# Tuning an antibody against an RNA polymerase alpha C-terminal domain

The target was an RNA polymerase alpha subunit C-terminal domain-containing protein from Sphingobacteriaceae, possibly just one domain of it: MPYAEIILNTPITGLEFSEEFKRKAMQLGFHSLTGLLEHQPSELLKFPGFGYRMLTEYISFMEKEKLGKYIMP

The starting binder was an antibody Fv: VH: QVQLLESGGGLVQPGGSLRLSCAASGFYLERFEISWVRQAPGKGLEWVSGIQGFGGKTYYADSVKGRFTISRDNSKNTLYLQMNSLRAEDTAVYYCARLELLDGEDYAYLYWGQGTLVTVSS VL: QSVLTQPPSASGTPGQRVTISCSGSSSIIERLYISWYQQLPGTAPKLLIYKDNKRPSGVPDRFSGSKSGTSASLAISGLQSEDEADYYCSAYDESLSRAVFGGGTKLTVL

Co-folded model of the target and the binder:
């Protein structure tokens, strides 16, 4: 899936996330979606500063881009 | 395509119990906050309860707290509302609705079911 | 007694512009985004406006939203008979994880 590979490898700062999401993701060391995809959604909630709003924005973006299949169950 | 389908409504006496279901298709229910919103005959919309995705934290309107329980069965992709100690004022059409984070900034209900009627009457 | 107050009714003739107001405390109207829902008779609510003034895909541009001070408004231009419905303003309060709805406005097209 060429489009999916492009989005998954684009830096988070270059994607259509809120500025708050981008700032917090960088603080936690998440530079691309592949880093987020290494974790179950429940695990992401345990990172300091990665609360439910952050998780919701991440899931919403992935579902909008039809990348929800990559999210760990 | 995203769909929500409520069922389980009916006629029940005051003090009775009823369990509503909301079957989801076209998406994984556990990924989204889903809410129950009700509408008494001839009246407006009233938010009743919500359940967050993944972590499953639950929230209730004061009018139903302690009597209603929202829950989710991820294996059946189905949301439930267990309603106990029913009162006449609980008579309403009950909708389930999916909360959306639009433009990364605003929460609103984009997808709604058709509703199921609960009548609490002697 | 809803925390968001709407007039109970409104009316207009085809082709006219109608506005429906929604007022409330500054802790809701100024702090939170306002959404609007249309409910045709016998149907579920449909999202018309989010983020105070944005239309989701498929909503005609004759529906518009605005907000000033402690009041929000839904405007319908070029009124059509199929616009006869109930209209609700709403806000979702993320800090409380709950929504509030206005009492609704019944719009009659004369």
């Amino acid at each position: 899936m060429p489009y999916a590979e492009i989005i998954l490898n684009t830096p988070i700062t270059g994607l259509e996330f809120s500025e708050e999401f981008k700032r917090k993701a960088m603080q936690l060391g998440f530079h691309s979606l592949t880093g987020l995809l290494e974790h179950q959604p429940s695990e992401l909630l345990k990172f300091p500063g990665f609360g439910y709003r952050m998780l919701t924005e991440y899931i919403s973006f992935m579902e909008k881009e039809k990348l929800g299949k990559y999210i760990m169950p | 395509q995203v769909q929500l389908l409520e069922s389980g409504g009916g006629l029940v006496q005051p003090g009775g119990s009823l369990r509503l279901s909301c079957a989801a298709s076209g998406f994984y229910l556990e990924r989204f906050e889903i809410s129950w919103v009700r509408q008494a005959p001839g009246k407006g919309l009233e938010w009743v309860s919500g359940i967050q995705g993944f972590g499953g934290k639950t929230y209730y309107a004061d009018s139903v707290k302690g009597r209603f329980t929202i829950s989710r069965d991820n294996s059946k992709n189905t949301l439930y509302l267990q309603m106990n100690s029913l009162r006449a004022e609980d008579t309403a059409v009950y909708y389930c609705a999916r909360l959306e984070l639009l433009d990364g900034e605003d929460y609103a209900y984009l997808y709604w079911g058709q509703g199921t009627l609960v009548t609490v009457s002697s | 007694q809803s925390v968001l107050t709407q007039p109970p009714s409104a009316s207009g003739t085809p082709g006219q512009r109608v506005t429906i107001s929604c007022s409330g405390s500054s802790s809701i109207i100024e702090r939170l985004y306002i959404s609007w829902y249309q409910q045709l008779p016998g149907t579920a609510p449909k999202l018309l406006i989010y983020k105070d003034n944005k239309r989701p895909s498929g909503v005609p541009d004759r529906f518009s939203g605005s907000k000033s001070g402690t009041s929000a408004s839904l405007a319908i231009s070029g009124l059509q008979s199929e616009d006869e419905a109930d209209y609700y303003c709403s806000a979702y309060d993320e800090s409380l994880s709950r929504a509030v709805f206005g009492g609704g406005t019944k719009l009659t097209v004369l």

Residues are numbered sequentially along each chain. All structures and effects described here came from computation, not experiment.

The site was mostly helical. In the starting design, heavy-chain Arg31 and Phe32 in CDR-H1 lay near target Glu63. CDR-H2 met target Tyr52 and a hydrophobic patch of Pro41, Leu55 and Ile59. CDR-H3 covered target Arg53, Thr56 and Glu57, while light-chain Glu94 formed a salt bridge with Arg53. Each new design was built on and compared with the baseline, the best design up to that point.

## Around target Ile59 and Glu63

According to the model, heavy-chain R31W and Y107F likely enhanced binding greatly. Arg31 had touched target Ile59 and Ile71, formed a salt bridge with Glu63 and hydrogen-bonded to the Gly68 backbone. Trp31 gave up those polar bonds but packed against all four residues, suggesting that a broad ring suited this surface. In CDR-H3, Phe107 kept the tyrosine's contact with target Arg53 and added Thr56. Heavy-chain Arg98 now paired with Glu63, and heavy-chain Glu33 gained packing and a backbone hydrogen bond with target Tyr52. Neither mutation could be credited alone, and both entered the baseline.

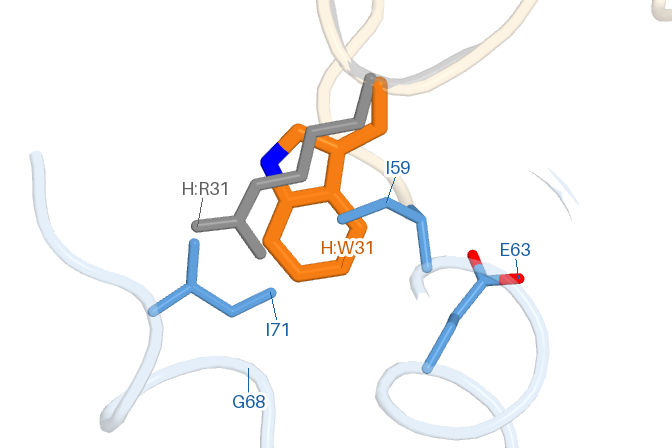
Heavy-chain R31W beside target Ile59, Glu63, Gly68 and Ile71, with the old side chain gray, the new one orange and target residues blue. Throughout, dashed lines are the polar contacts of just the one model drawn; the text counts only contacts that most of the models share.

With heavy-chain W31F and E105K, the predicted association deteriorated sharply. Phe31 touched the same four target residues as Trp31, and Lys105 in CDR-H3 kept the backbone hydrogen bond to target Arg53. The losses lay elsewhere: heavy-chain Arg98, Glu33 and Phe107 lost their salt bridge to Glu63, packing on Tyr52 and packing on Arg53, respectively. A smaller ring and a positive charge near Arg53 may both have hurt. Neither was kept.

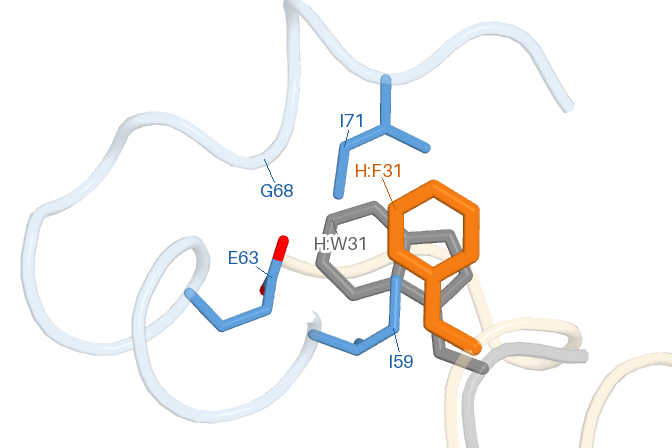
Heavy-chain W31F with target Ile59, Glu63, Gly68 and Ile71.

Once heavy-chain W31F was paired with light-chain L32N, the binder was expected to grip more loosely than the baseline. Light-chain position 32, in CDR-L1, made no stable target contact with either side chain. Phe31 again kept the tryptophan's partners, but the heavy chain lost the Arg98 salt bridge and the Gly104 backbone bond to target Arg53. This hinted that the larger ring mattered, although an indirect light-chain effect remained possible.

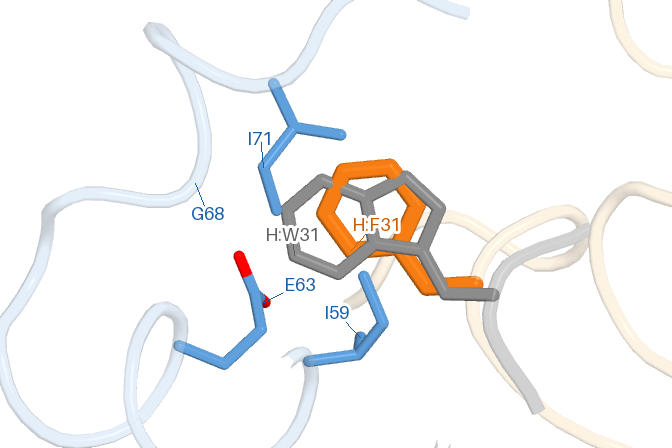
Heavy-chain W31F against target Ile59, Glu63, Gly68 and Ile71.

## The patch at target Pro41 and Leu45

Predicted affinity for the design with heavy-chain F54L and light-chain E94Y went down steeply. Phe54 had rested on target Pro41, Leu55 and Ile59, and Glu94 had supplied a countercharge to target Arg53. The mutations removed a ring from one side of the interface and a charge from the other. No reliable binding pose emerged, so their effects could not be separated.

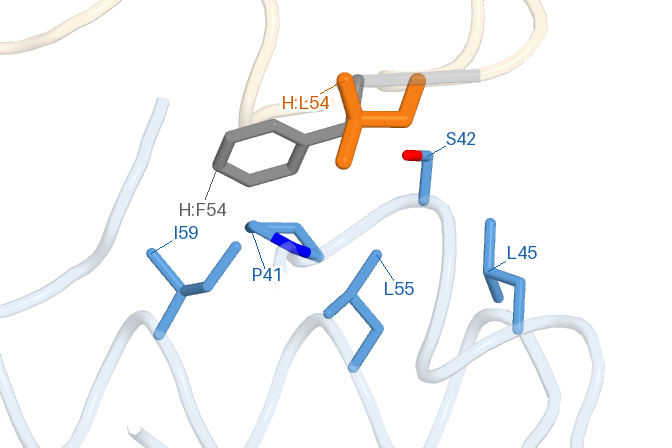
Heavy-chain F54L near target Pro41, Ser42, Leu45, Leu55 and Ile59.

The binder with heavy-chain W31Y and G55F was a much weaker predicted hit than the baseline, and it too lacked a trustworthy pose. Gly55 in CDR-H2 had only grazed target Leu45, and a phenyl ring may have been too bulky there. Tyr31 also offered less surface than tryptophan to the region around target Ile59 and Ile71. The baseline stayed unchanged.

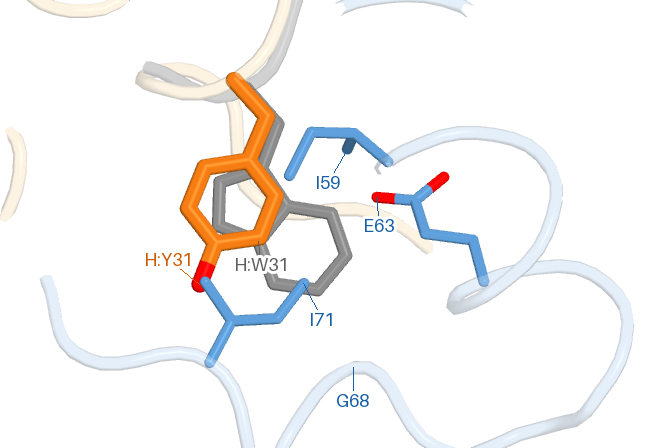
Heavy-chain W31Y with target Ile59, Glu63, Gly68 and Ile71.

## Along the target helix from Arg53 to Glu63

From what the model said, heavy-chain G104N likely enhanced binding. Gly104 in CDR-H3 had offered only a backbone hydrogen bond to target Arg53. Asn104 kept it, packed against target Glu57, and hydrogen-bonded to both Glu57 and the Glu16 backbone. An amide can donate hydrogen bonds without bringing negative charge, which plausibly suited this acidic spot. Although heavy-chain Leu101 lost its contact with Arg53, the mutation was carried forward.

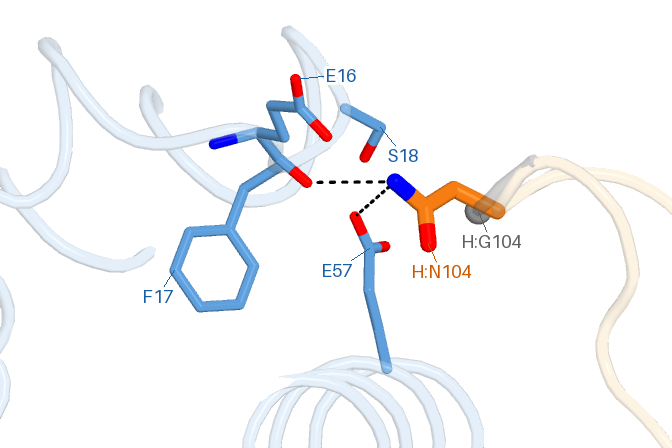
Heavy-chain G104N beside target Glu16, Phe17, Ser18 and Glu57.

With heavy-chain F32D, the modelled association deteriorated badly, and the antibody could not be placed with confidence. Phe32 had packed against target Glu63. Aspartate removed the ring and would have set one negative charge beside another, either of which could explain the result.

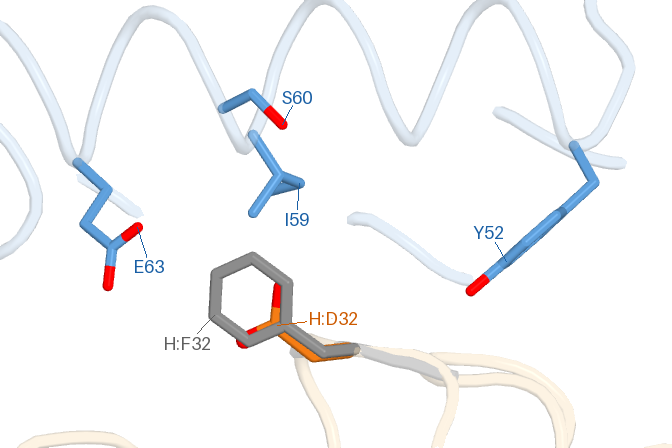
Heavy-chain F32D, laid onto the earlier design's pose, with target Tyr52, Ile59, Ser60 and Glu63.

Once heavy-chain L101H was made, the binder was predicted to grip far more loosely than the baseline. Leu101 in CDR-H3 had packed against target Thr56 and Glu57. His101 hydrogen-bonded to Thr56 and the Glu57 backbone, but packed only on Glu57. CDR-H1 also shifted, gaining contacts with target Pro73 and Ile59 while Trp31 left Glu63 and Gly68, and Glu33 stopped packing on Tyr52. The new hydrogen bonds apparently did not repay the disturbed fit.

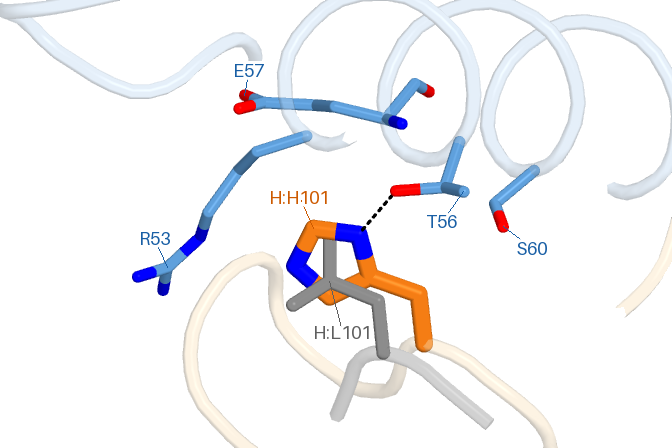
Heavy-chain L101H with target Arg53, Thr56, Glu57 and Ser60.

## Around target Tyr52, Thr56 and Glu57

Predicted affinity for the heavy-chain G53V and L101Y design went down. Tyr101 kept the leucine's packing, added target Arg53, and hydrogen-bonded to Arg53 and, through its backbone, to Ser60. In CDR-H2, Val53 packed against target Tyr52 but lost the glycine's backbone hydrogen bond to it, and heavy-chain Glu33 lost its own. Trp31 moved from Glu63 and Gly68 toward target Pro41 and Pro73. Extra local contacts again seemed to come at the expense of the wider fit.

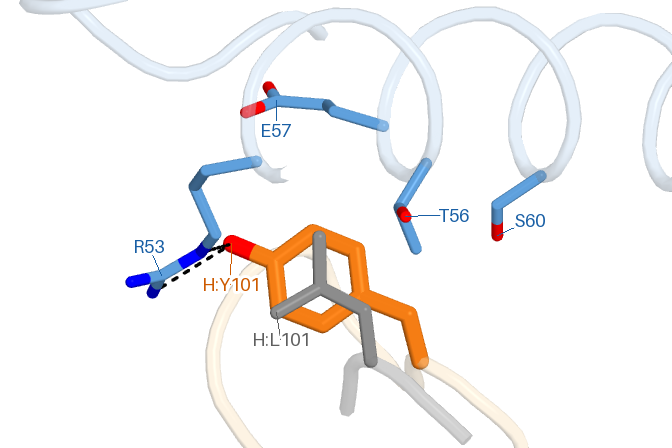
Heavy-chain L101Y with target Arg53, Thr56, Glu57 and Ser60.

The binder with heavy-chain G53Y and E105D was a weaker predicted hit than the baseline. Asp105 preserved the backbone bond to target Arg53. Tyr53 reached target Leu45 and Tyr52 but, like valine, gave up the backbone bond to Tyr52. Heavy-chain Gln52 lost Tyr52 while Phe107 gained it, and Trp31 again left Glu63 and Gly68. Glycine may have let the loop approach in a way that larger residues could not.

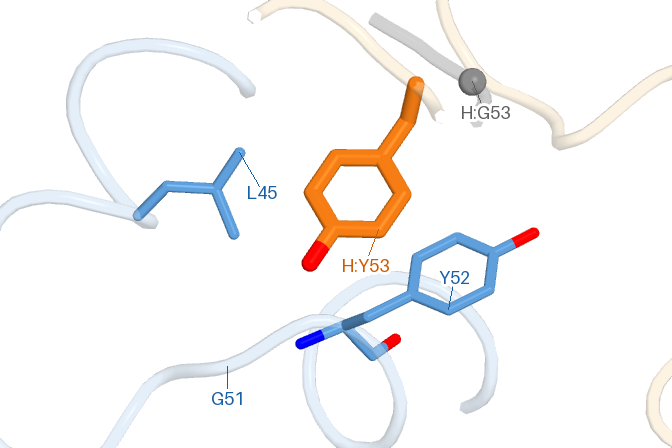
Heavy-chain G53Y beside target Leu45, Gly51 and Tyr52.

By the model's account, heavy-chain L101N likely diminished binding greatly. Asn101 traded the packing on target Thr56 and Glu57 for a hydrogen bond to Thr56. Heavy-chain Phe32 gained target Ile59, but Trp31 lost Glu63 and Glu33 lost its hold on Tyr52. As with histidine, a polar bond seemed a poor substitute for leucine's nonpolar fit.

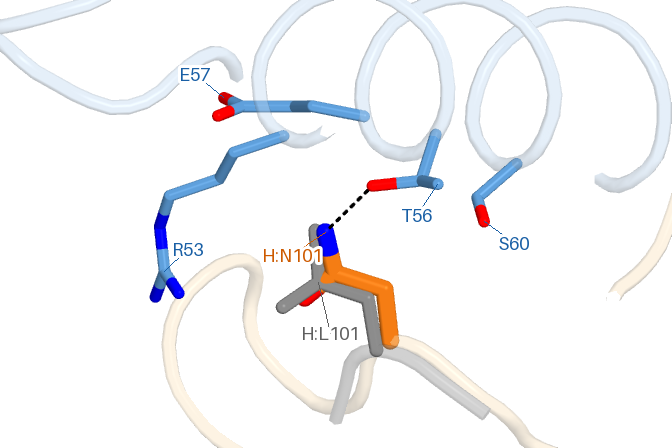
Heavy-chain L101N with target Arg53, Thr56, Glu57 and Ser60.

With heavy-chain G53R and N104D, the computed association deteriorated severely, leaving no dependable pose. Aspartate lacks the hydrogen-bond donor that Asn104 had presumably offered target Glu57 and the Glu16 backbone, and it could repel both glutamates. Arginine at position 53 also put a long side chain where glycine had met target Tyr52. Either could have been responsible.

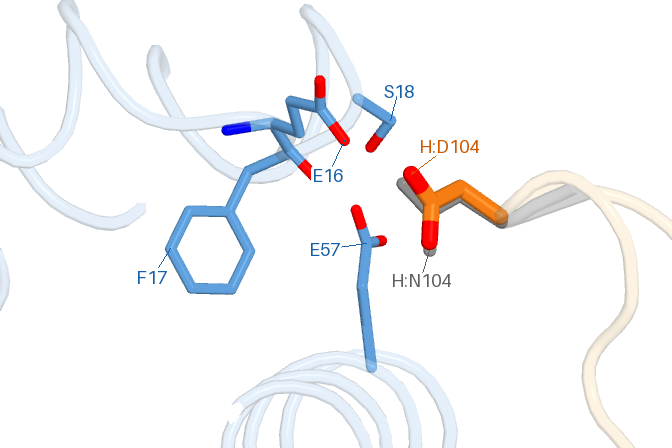
Heavy-chain N104D, laid onto the earlier design's pose, with target Glu16, Phe17, Ser18 and Glu57.

Once heavy-chain L101V and F107L were made, the binder was expected to grip much more loosely than the baseline. Both original residues had packed against target Thr56, and both replacements were smaller. The pose was too uncertain to read, but shrinking the two together may have left that surface poorly covered, even though both stayed hydrophobic.

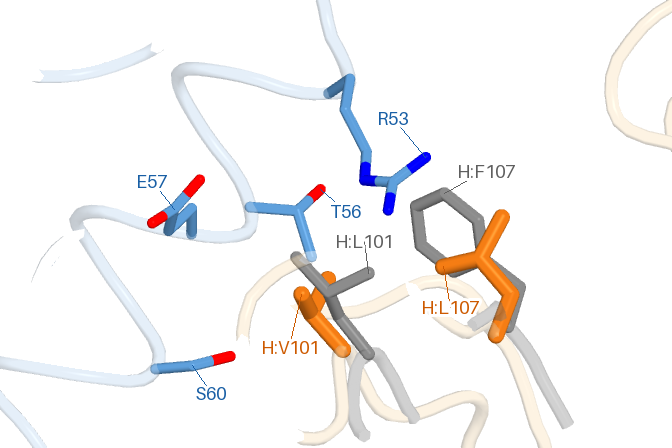
Heavy-chain L101V and F107L with target Arg53, Thr56, Glu57 and Ser60.

## Across the three heavy-chain loops

Predicted affinity for the heavy-chain Q52M and F54V design went down. Met52 packed against target Tyr52 as glutamine had. Val54 kept target Pro41 and Leu55 and gained Ser42, Leu45 and a backbone bond to Tyr52, but did not reach Ile59, which heavy-chain Phe32 picked up. Heavy-chain Glu33 lost Tyr52 and Trp31 lost Glu63. Together with the earlier leucine design, this suggested a preference for phenylalanine at position 54, though neither substitution was tested alone.

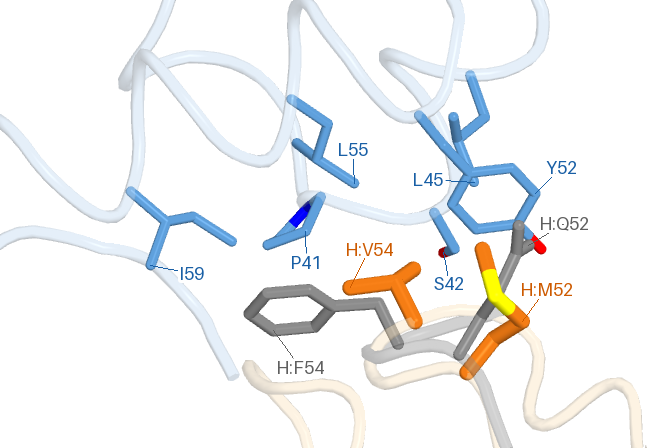
Heavy-chain F54V and Q52M with target Pro41, Ser42, Leu45, Tyr52, Leu55 and Ile59.

The binder with heavy-chain F107M was a predicted hit comparable to the baseline. Met107 packed against target Thr56 as phenylalanine had, so a long, flexible hydrophobic side chain could apparently replace the ring. Heavy-chain Trp31 and Glu33 lost their packing on target Glu63 and Tyr52, a caution that these losses alone could not explain the earlier declines. Phe107 was retained.

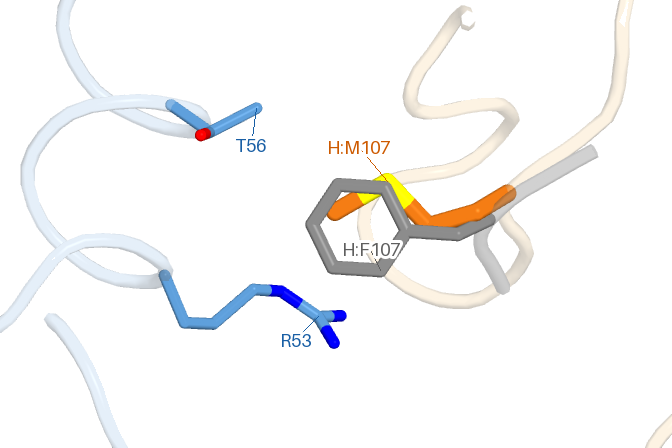
Heavy-chain F107M beside target Arg53 and Thr56.

From what the model said, heavy-chain F32Y and G55A likely enhanced binding. Tyr32 kept the ring against target Glu63 and added a hydrogen bond to it, presumably through its hydroxyl. Ala55 lightly brushed target Ser42 as well as Leu45. The heavy-chain Arg98 salt bridge disappeared, and light-chain Glu94 stopped packing on target Arg53 while keeping its salt bridge. The new hydrogen bond was a plausible source of the gain, but neither mutation was isolated. Both were kept.

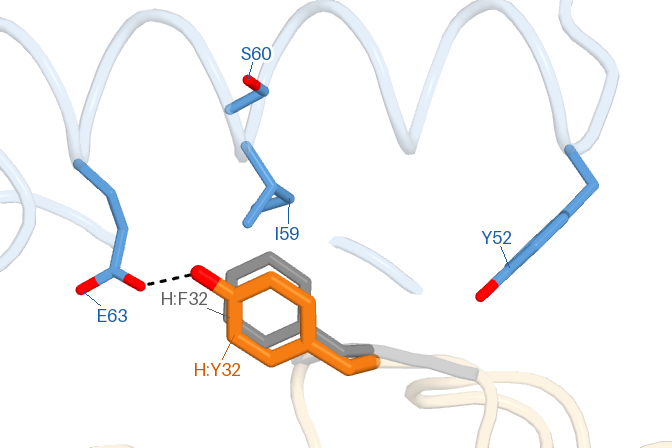
Heavy-chain F32Y with target Tyr52, Ile59, Ser60 and Glu63.

## The resulting complex

The best design overall carried heavy-chain R31W, F32Y, G55A, G104N and Y107F. It had a confidently modelled interface and was predicted to bind far better than the starting antibody.

Its sequence was: VH: QVQLLESGGGLVQPGGSLRLSCAASGFYLEWYEISWVRQAPGKGLEWVSGIQGFAGKTYYADSVKGRFTISRDNSKNTLYLQMNSLRAEDTAVYYCARLELLDNEDFAYLYWGQGTLVTVSS VL: QSVLTQPPSASGTPGQRVTISCSGSSSIIERLYISWYQQLPGTAPKLLIYKDNKRPSGVPDRFSGSKSGTSASLAISGLQSEDEADYYCSAYDESLSRAVFGGGTKLTVL

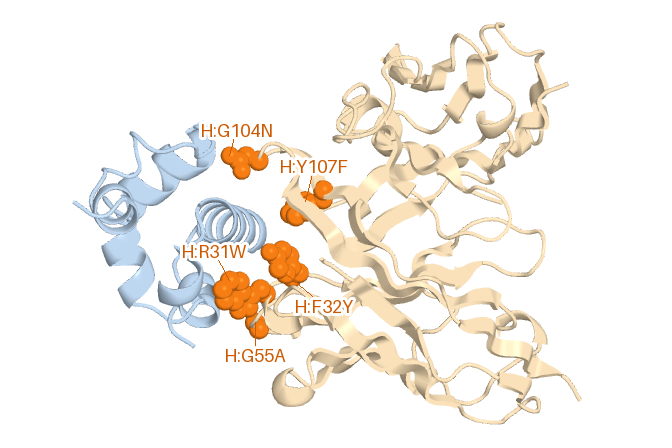
The whole final complex, with the target pale blue, the binder pale orange and side chains that differ from the start as orange spheres.

## What this target wants

The predictions favored an aromatic CDR-H1, with heavy-chain Trp31 spread over target Ile59, Glu63, Gly68 and Ile71, and Tyr32 donating a hydrogen bond to Glu63. In CDR-H2, they favored Gly53 for its backbone bond to target Tyr52, Phe54 on the hydrophobic patch, and a small residue at position 55. These preferences rested mostly on paired mutations.

Single mutations gave firmer guidance in CDR-H3, where the predictions favored leucine at heavy-chain position 101 against target Thr56 and Glu57, asparagine at 104 toward Glu57 and the Glu16 backbone, and phenylalanine or methionine at 107. Target Arg53 was held by backbone bonds from heavy-chain positions 104 and 105 and by the charge of light-chain Glu94.

The predictions disfavored acidic side chains facing the target's glutamates, smaller residues at heavy-chain positions 31 and 54, bulk at 53 and 55, and polar replacements at 101. Added hydrogen bonds appeared to help when they left the main packing in place.